# Designing a minibinder against bacterial dTTP/UTP pyrophosphatase

The target is a bacterial dTTP/UTP pyrophosphatase.

Target sequence: MIHLASNSPRRKELLQQMGVSFKVIPQYAEEIHQLNESPETFVSRLALDKAIDGLSRQLNQKIPVLGSDTAVILNGTILGKPEDKEQAITMLLSLSEQTHQVITAVALINEQKTEQILSKTDVSFSKLSRSMCEKYWQSGEPPDKAGSYGIQGQGALFIRNINGSYSGVMGLPIYETRILLNKFNIHVL

Starting binder: SDEKVEAILREFAAGRFEPEQLVAIYNLGKEDAPRVLRRLLDHPDPGIRSAARRMLRPVERMAAQ

A model of the two together, with the target as the first chain:
């Protein structure tokens, strides 16, 4: 049994796919980029912040809490979630014909132990037109996703190749998550 | 322990967080993690000061339980 400190439907689905017994819990960690943070530190910090906030609010602090965060990195710059349609189109066009990196951190924490792991995936986009990006915005997929896209759904039409973890790009790298679970004596398969 | 606290504080002399340093702070536990974070409130880097303030809230909540 673990607790998931995330509202992401994708992370819930991926934990279900792993066959892990879990419960979703609230977390209220702020998602603010710190000055001078590297992308790895930013993503790691948010994953830990979500996990520790969830742990700090539960009565049984022996139950491990999983926190996770995902960032889309283009040329060293973190692309956040779009604020509106025009920002989403601008982000998508900046990714056109580029290879960018998706970094997902997973943190697992209880009162005695803190563990974290990173998953880094290269994602290569095809050429995009503004018209394609506008139609994609209308699908409703971009607003809640870093870089304005998701690999599950119509966003997959933009992706020529990935080198890394498919589930990591979705928001929870299940291979790396299994490694963390084993350190807490939680075994799947 | 005072040795672990001082060791971690030395790693922040360069003014950056690395992922392993974040994990190391939380692994200090309820007693020592706040000690490191409170010292970091006076760090010359404003990003580190801001991070320390954010990390202290839940850690102190846990310690109060």

All structures and binding effects here are computed, and only experiments could confirm them.

## p.Gly47Val and p.Ala51Gln

These substitutions in binder helix 4 give a large predicted gain and define the new parent sequence. Both original residues only graze the target's Gln34. Now Val47 rests against it, while Gln51 lies along the target's Arg45. The larger side chains probably fill vacant space, though their contributions cannot be separated.

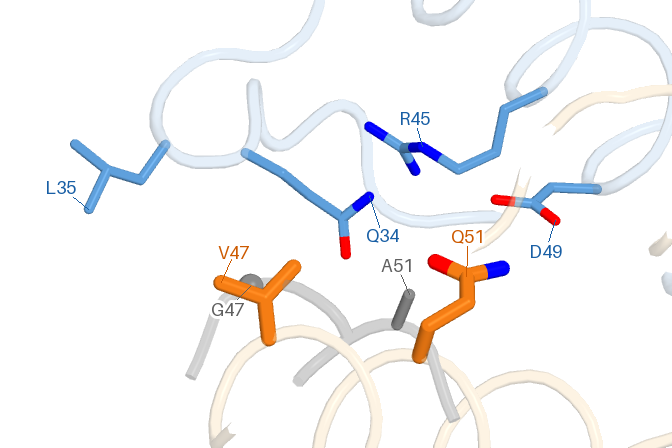
p.Gly47Val and p.Ala51Gln near Gln34, Arg45 and Asp49, with old side chains gray, new ones orange and target residues blue. Dashes in these pictures mark polar contacts in a single prediction; the discussion ignores those that don't recur across predictions.

## p.Arg16Phe and p.Met62Thr

This mutant underperforms badly in silico and cannot be placed reliably on the target. The binder's loop residue Arg16 has no stable contact to lose, whereas Met62 in helix 4 covers the target's Ile52, Leu55, Ser56 and Gln61. Threonine's shorter reach is the likelier, but unproven, cause.

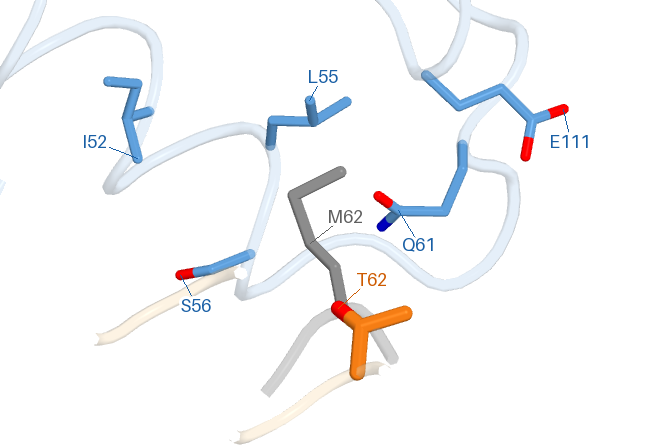
p.Met62Thr beside target Ile52, Leu55, Ser56 and Gln61.

## p.Pro19Ala

Alanine here in helix 2 is predicted to be helpful and is carried forward. Proline sits against the target's Thr41 and Ser44, while alanine only brushes Ser44, Leu48 and Gln116. Contacts do not explain the gain; alanine may simply suit the helix better.

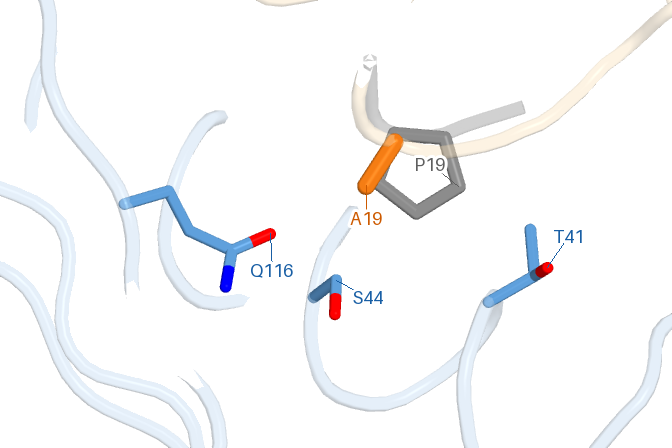
p.Pro19Ala beside target Thr41, Ser44 and Gln116.

## p.Tyr26Arg

Predicted affinity decreases sharply, so the parent sequence stays. Tyr26, in helix 2, lies against the target's Ile52, Ile109 and Thr114. Arginine gives up Ile109 and forms hydrogen bonds to Thr114 and the Asn110 backbone, which apparently cannot repay placing a charge on this largely nonpolar patch.

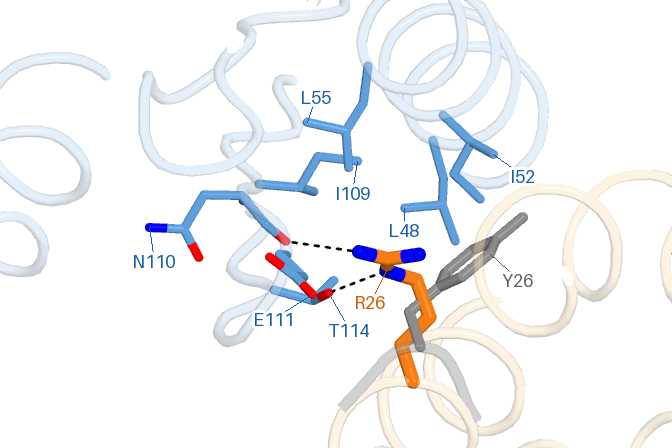
p.Tyr26Arg among target Ile52, Ile109, Asn110 and Thr114.

## p.Val23Leu and p.Arg54His

The pair brings a large predicted loss and is dropped. In helix 2, leucine keeps valine's contacts with the target's Leu48 and Thr114 and extends to Glu115 and Gln116. In helix 4, histidine loses arginine's hydrogen bond to target Gln34 and only skims Ile32. Either crowding or the missing bond could be responsible.

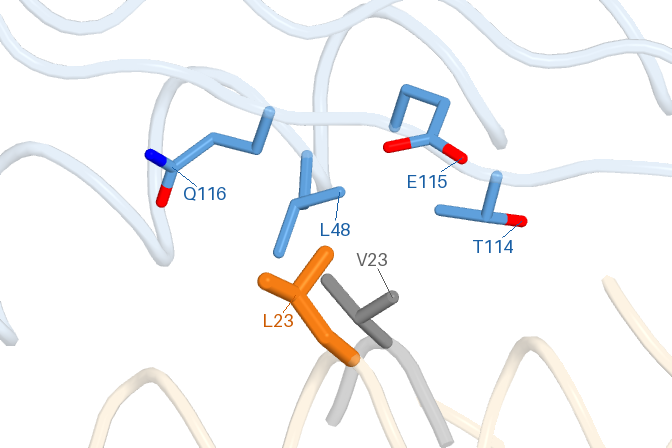
p.Val23Leu beside target Leu48, Thr114, Glu115 and Gln116.

## p.Val23Arg and p.Val47Gly

These substitutions are predicted to be very harmful, leaving no trustworthy model of the complex. Arginine puts a long, charged side chain where Val23 meets the target's Leu48 and Thr114, and restoring glycine removes the side chain that touches target Gln34. Both plausibly contribute.

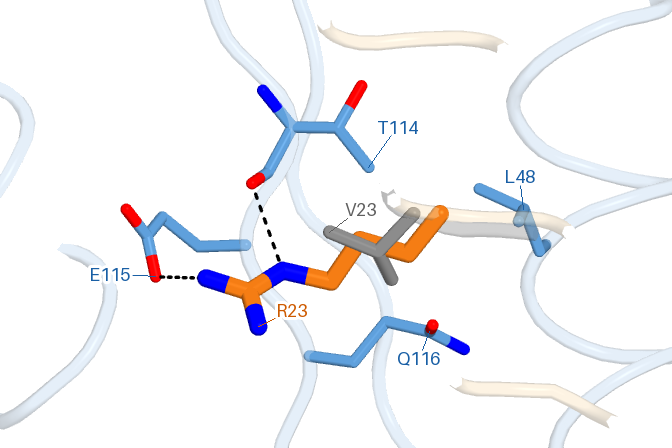
p.Val23Arg near target Leu48 and Thr114.

## p.Ala19Pro and p.Arg61Lys

This mutant falls far below the parent sequence in silico. Proline regains the target's Thr41 and Ser44, but reverses a favorable substitution. In helix 4, lysine stays against target Ser56 yet loses arginine's hydrogen bond to it and the salt bridge to Asp53. Its own cost is uncertain.

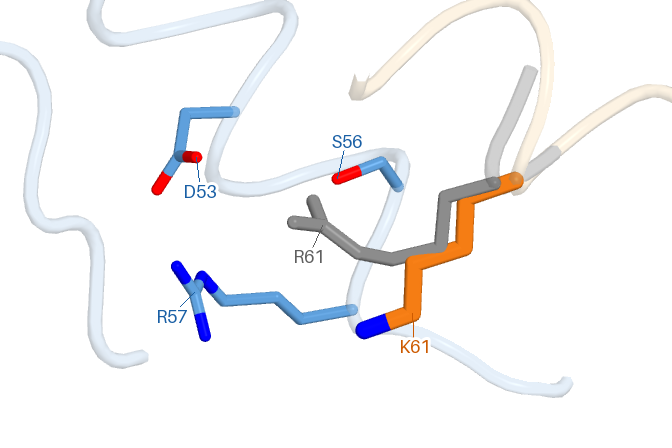
p.Arg61Lys beside target Asp53, Ser56 and Arg57.

## p.Phe17Tyr and p.Tyr26Met

Predicted affinity increases, and this mutant becomes the parent sequence. The binder's loop residue Phe17 touches the target's Thr41; tyrosine keeps that contact and adds hydrogen bonds to Gln34 and Glu37. Met26 retains target Ile52 and Thr114 but releases Ile109.

Elsewhere, binder Ser50 gains a hydrogen bond to target Gln34, and Arg54 forms a salt bridge with target Asp49, while Arg61 loses its bridge to target Asp53. The new hydroxyl is an appealing explanation, but neither substitution is tested alone.

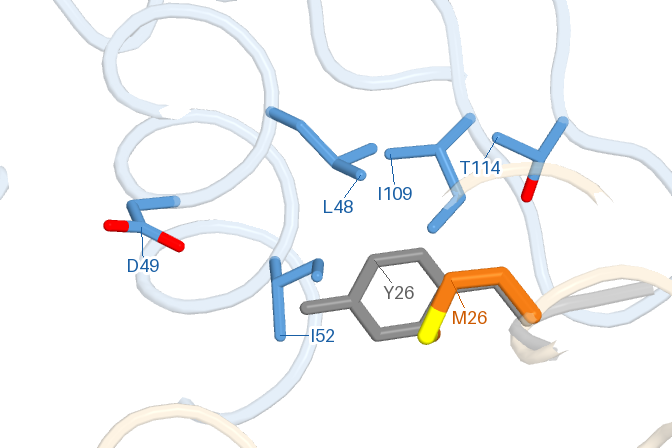
p.Tyr26Met among target Ile52, Ile109 and Thr114.

## p.Ser50Tyr and p.Met62Trp

Together these helix 4 substitutions are predicted to be harmless but no improvement, and they are not kept. Tyr50 trades serine's hydrogen bond to target Gln34 for contact with His33 and Leu35. Trp62 keeps the target's Leu55 and Ser56, reaches Glu111 and hydrogen-bonds to Gln61. Binder residues 17, 47 and 54 also let go of Gln34, so gains and losses may cancel.

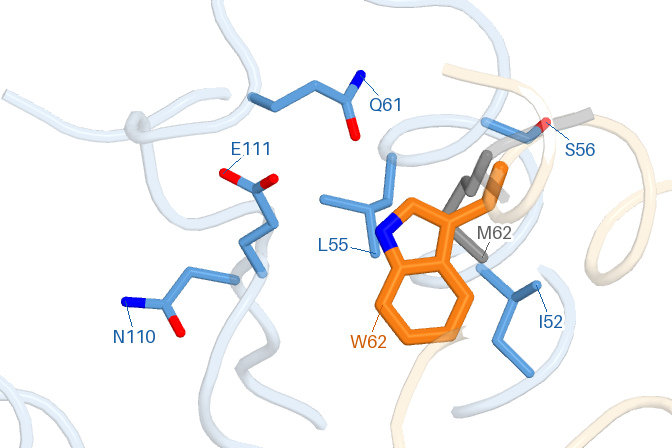
p.Met62Trp beside target Leu55, Ser56, Gln61 and Glu111.

## p.Met26Asn

Asparagine causes a large predicted loss, although it still touches the target's Ile52 and Thr114. The difference therefore seems chemical: a short polar amide is a poor substitute for a greasy side chain, in keeping with the arginine result here.

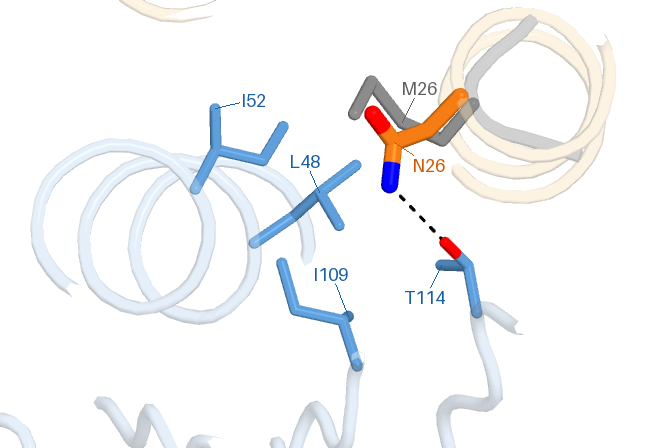
p.Met26Asn beside target Ile52 and Thr114.

## p.Tyr17Asp

This substitution is predicted to be severely harmful, and the binder's position becomes uncertain. Aspartate lacks the ring that lies against the target's Glu37 and Thr41, and is probably too short to reproduce the hydrogen bonds. Repulsion from Glu37 may add to the cost.

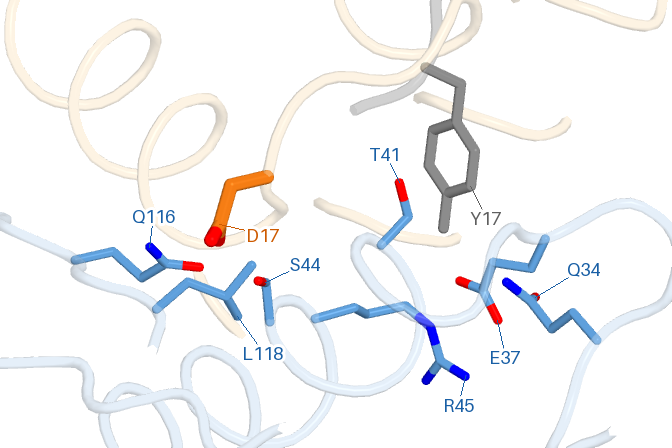
p.Tyr17Asp laid onto the parent sequence's pose, near target Gln34, Glu37 and Thr41.

## p.Tyr17Leu and p.Leu22Phe

The mutant underperforms by a wide margin in silico. Leu17 cannot make tyrosine's hydrogen bonds and only grazes the target's Glu37 and Thr41. In helix 2, Phe22 gives up leucine's contact with target Arg45 for a glancing one with Leu48. Both sites loosen, so the blame may be shared.

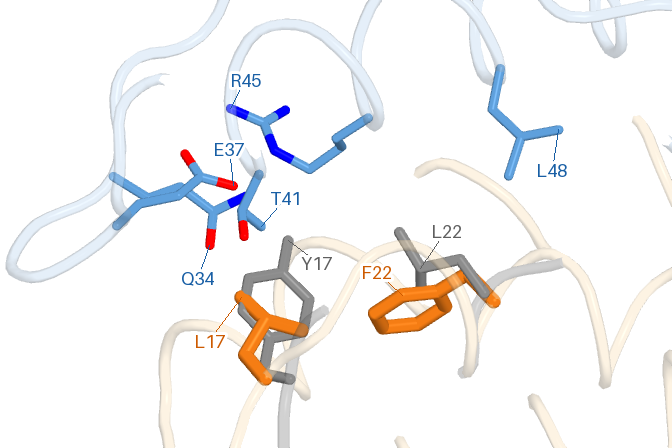
p.Tyr17Leu and p.Leu22Phe near target Glu37, Thr41, Arg45 and Leu48.

## p.Tyr17Asn and p.Val47Gln

Predicted affinity decreases, though less steeply, and the parent sequence is again retained. Asn17 makes no lasting target contact. Gln47 keeps valine's contact with target Gln34 and adds Leu35, including a backbone hydrogen bond, which may partly offset the missing ring.

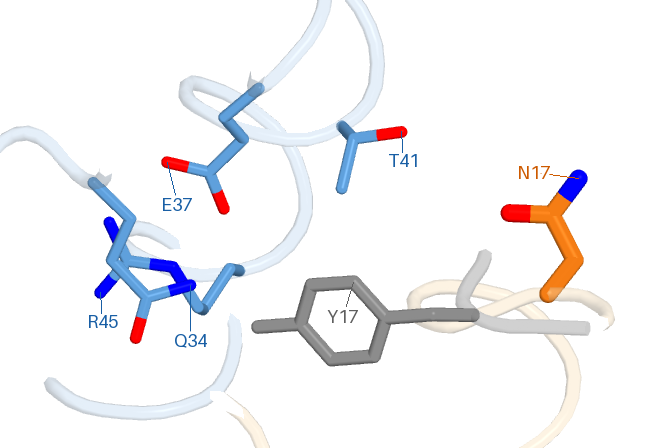
p.Tyr17Asn near target Gln34, Glu37 and Thr41.

## p.Gln51Glu

Glutamate is predicted to be neutral and is not adopted. Gln51 lies along the target's Arg45 and hydrogen-bonds to Asp49. Glutamate gains a salt bridge with Arg45 but replaces that hydrogen bond with a close approach of like charges, so attraction and repulsion probably balance.

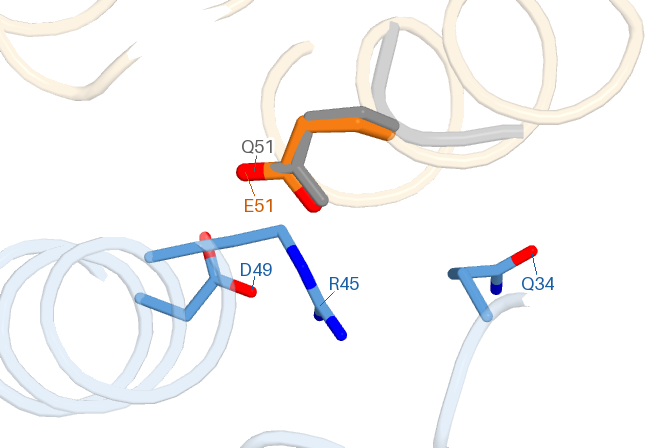
p.Gln51Glu beside target Arg45 and Asp49.

## p.Ala19Ser and p.Val23Gly

A large predicted loss follows these helix 2 substitutions. Serine, like alanine, makes only marginal contact around the target's Ser44 and Gln116, while glycine loses valine's firm contact with Thr114. Both also favor helices less, so the binder's fold may suffer too.

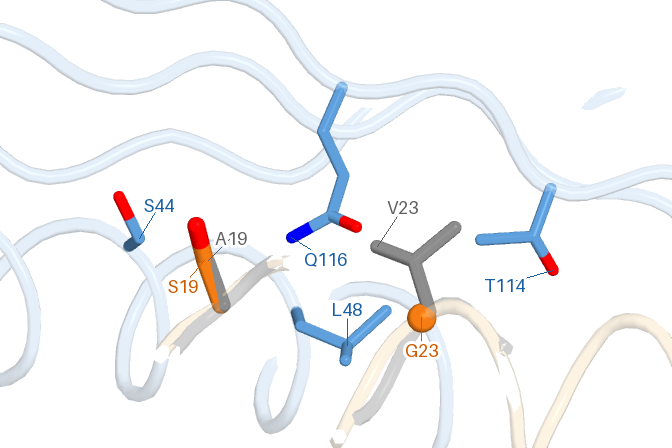
p.Ala19Ser and p.Val23Gly near target Ser44, Leu48, Thr114 and Gln116.

## p.Met55Ile

Isoleucine here in helix 4 is predicted to be strongly harmful. It sits firmly against the target's Ile52, whereas methionine only brushes Ile52 and Asp49. However, binder Tyr17 loses its hydrogen bond to target Gln34, and binder Leu22 shifts from target Arg45 to Leu48 and Ile52. The branched side chain may disturb how the binder sits.

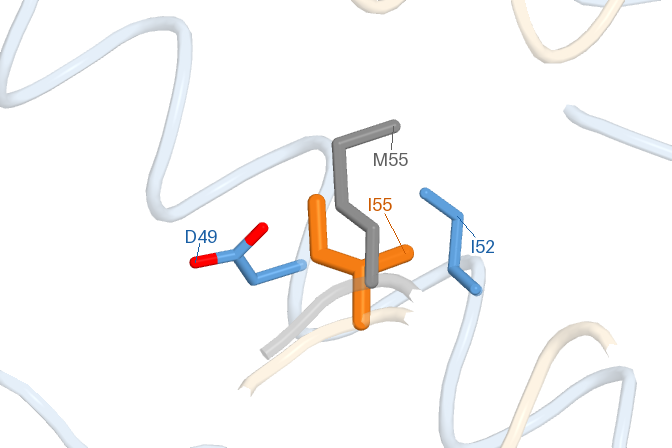
p.Met55Ile beside target Asp49 and Ile52.

## The resulting design

The best design carries p.Phe17Tyr, p.Pro19Ala, p.Tyr26Met, p.Gly47Val and p.Ala51Gln. It far outperforms the starting binder in silico, with a confidently modelled interface.

Final sequence: SDEKVEAILREFAAGRYEAEQLVAIMNLGKEDAPRVLRRLLDHPDPVIRSQARRMLRPVERMAAQ

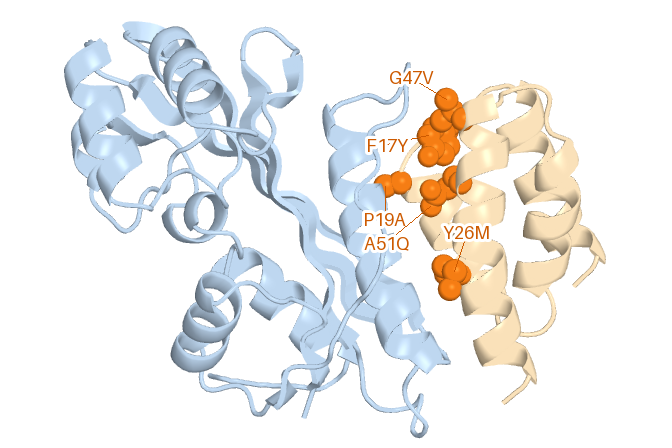
The final complex, with the target pale blue, the binder pale orange and side chains that differ from the start as orange spheres.

## What this target wants

The predictions favor an aromatic residue at binder position 17, with tyrosine both covering the target's Thr41 and hydrogen-bonding to Gln34 and Glu37. Binder Val47, Ser50 and Arg54 also gather around Gln34. Position 26 wants a sizeable hydrophobic side chain against target Ile52 and Thr114, and position 51 accepts glutamine or glutamate beside target Arg45.

In helix 2, the models favor alanine at 19, leucine at 22 and valine at 23, although alternatives at the latter two appear only in paired substitutions. Binder Asn27 and Pro58, never varied, hold the target's Thr114 and Ile52 respectively. Arg61, Gln65 and a large residue at 62 complete the interface around target Ser56 and Gln61.

The predictions argue against aspartate at binder position 17, proline at 19, arginine or asparagine at 26 and isoleucine at 55. Extra contacts deserve caution when they put charge on the nonpolar patch or come at the expense of the hydrogen bonds to target Gln34.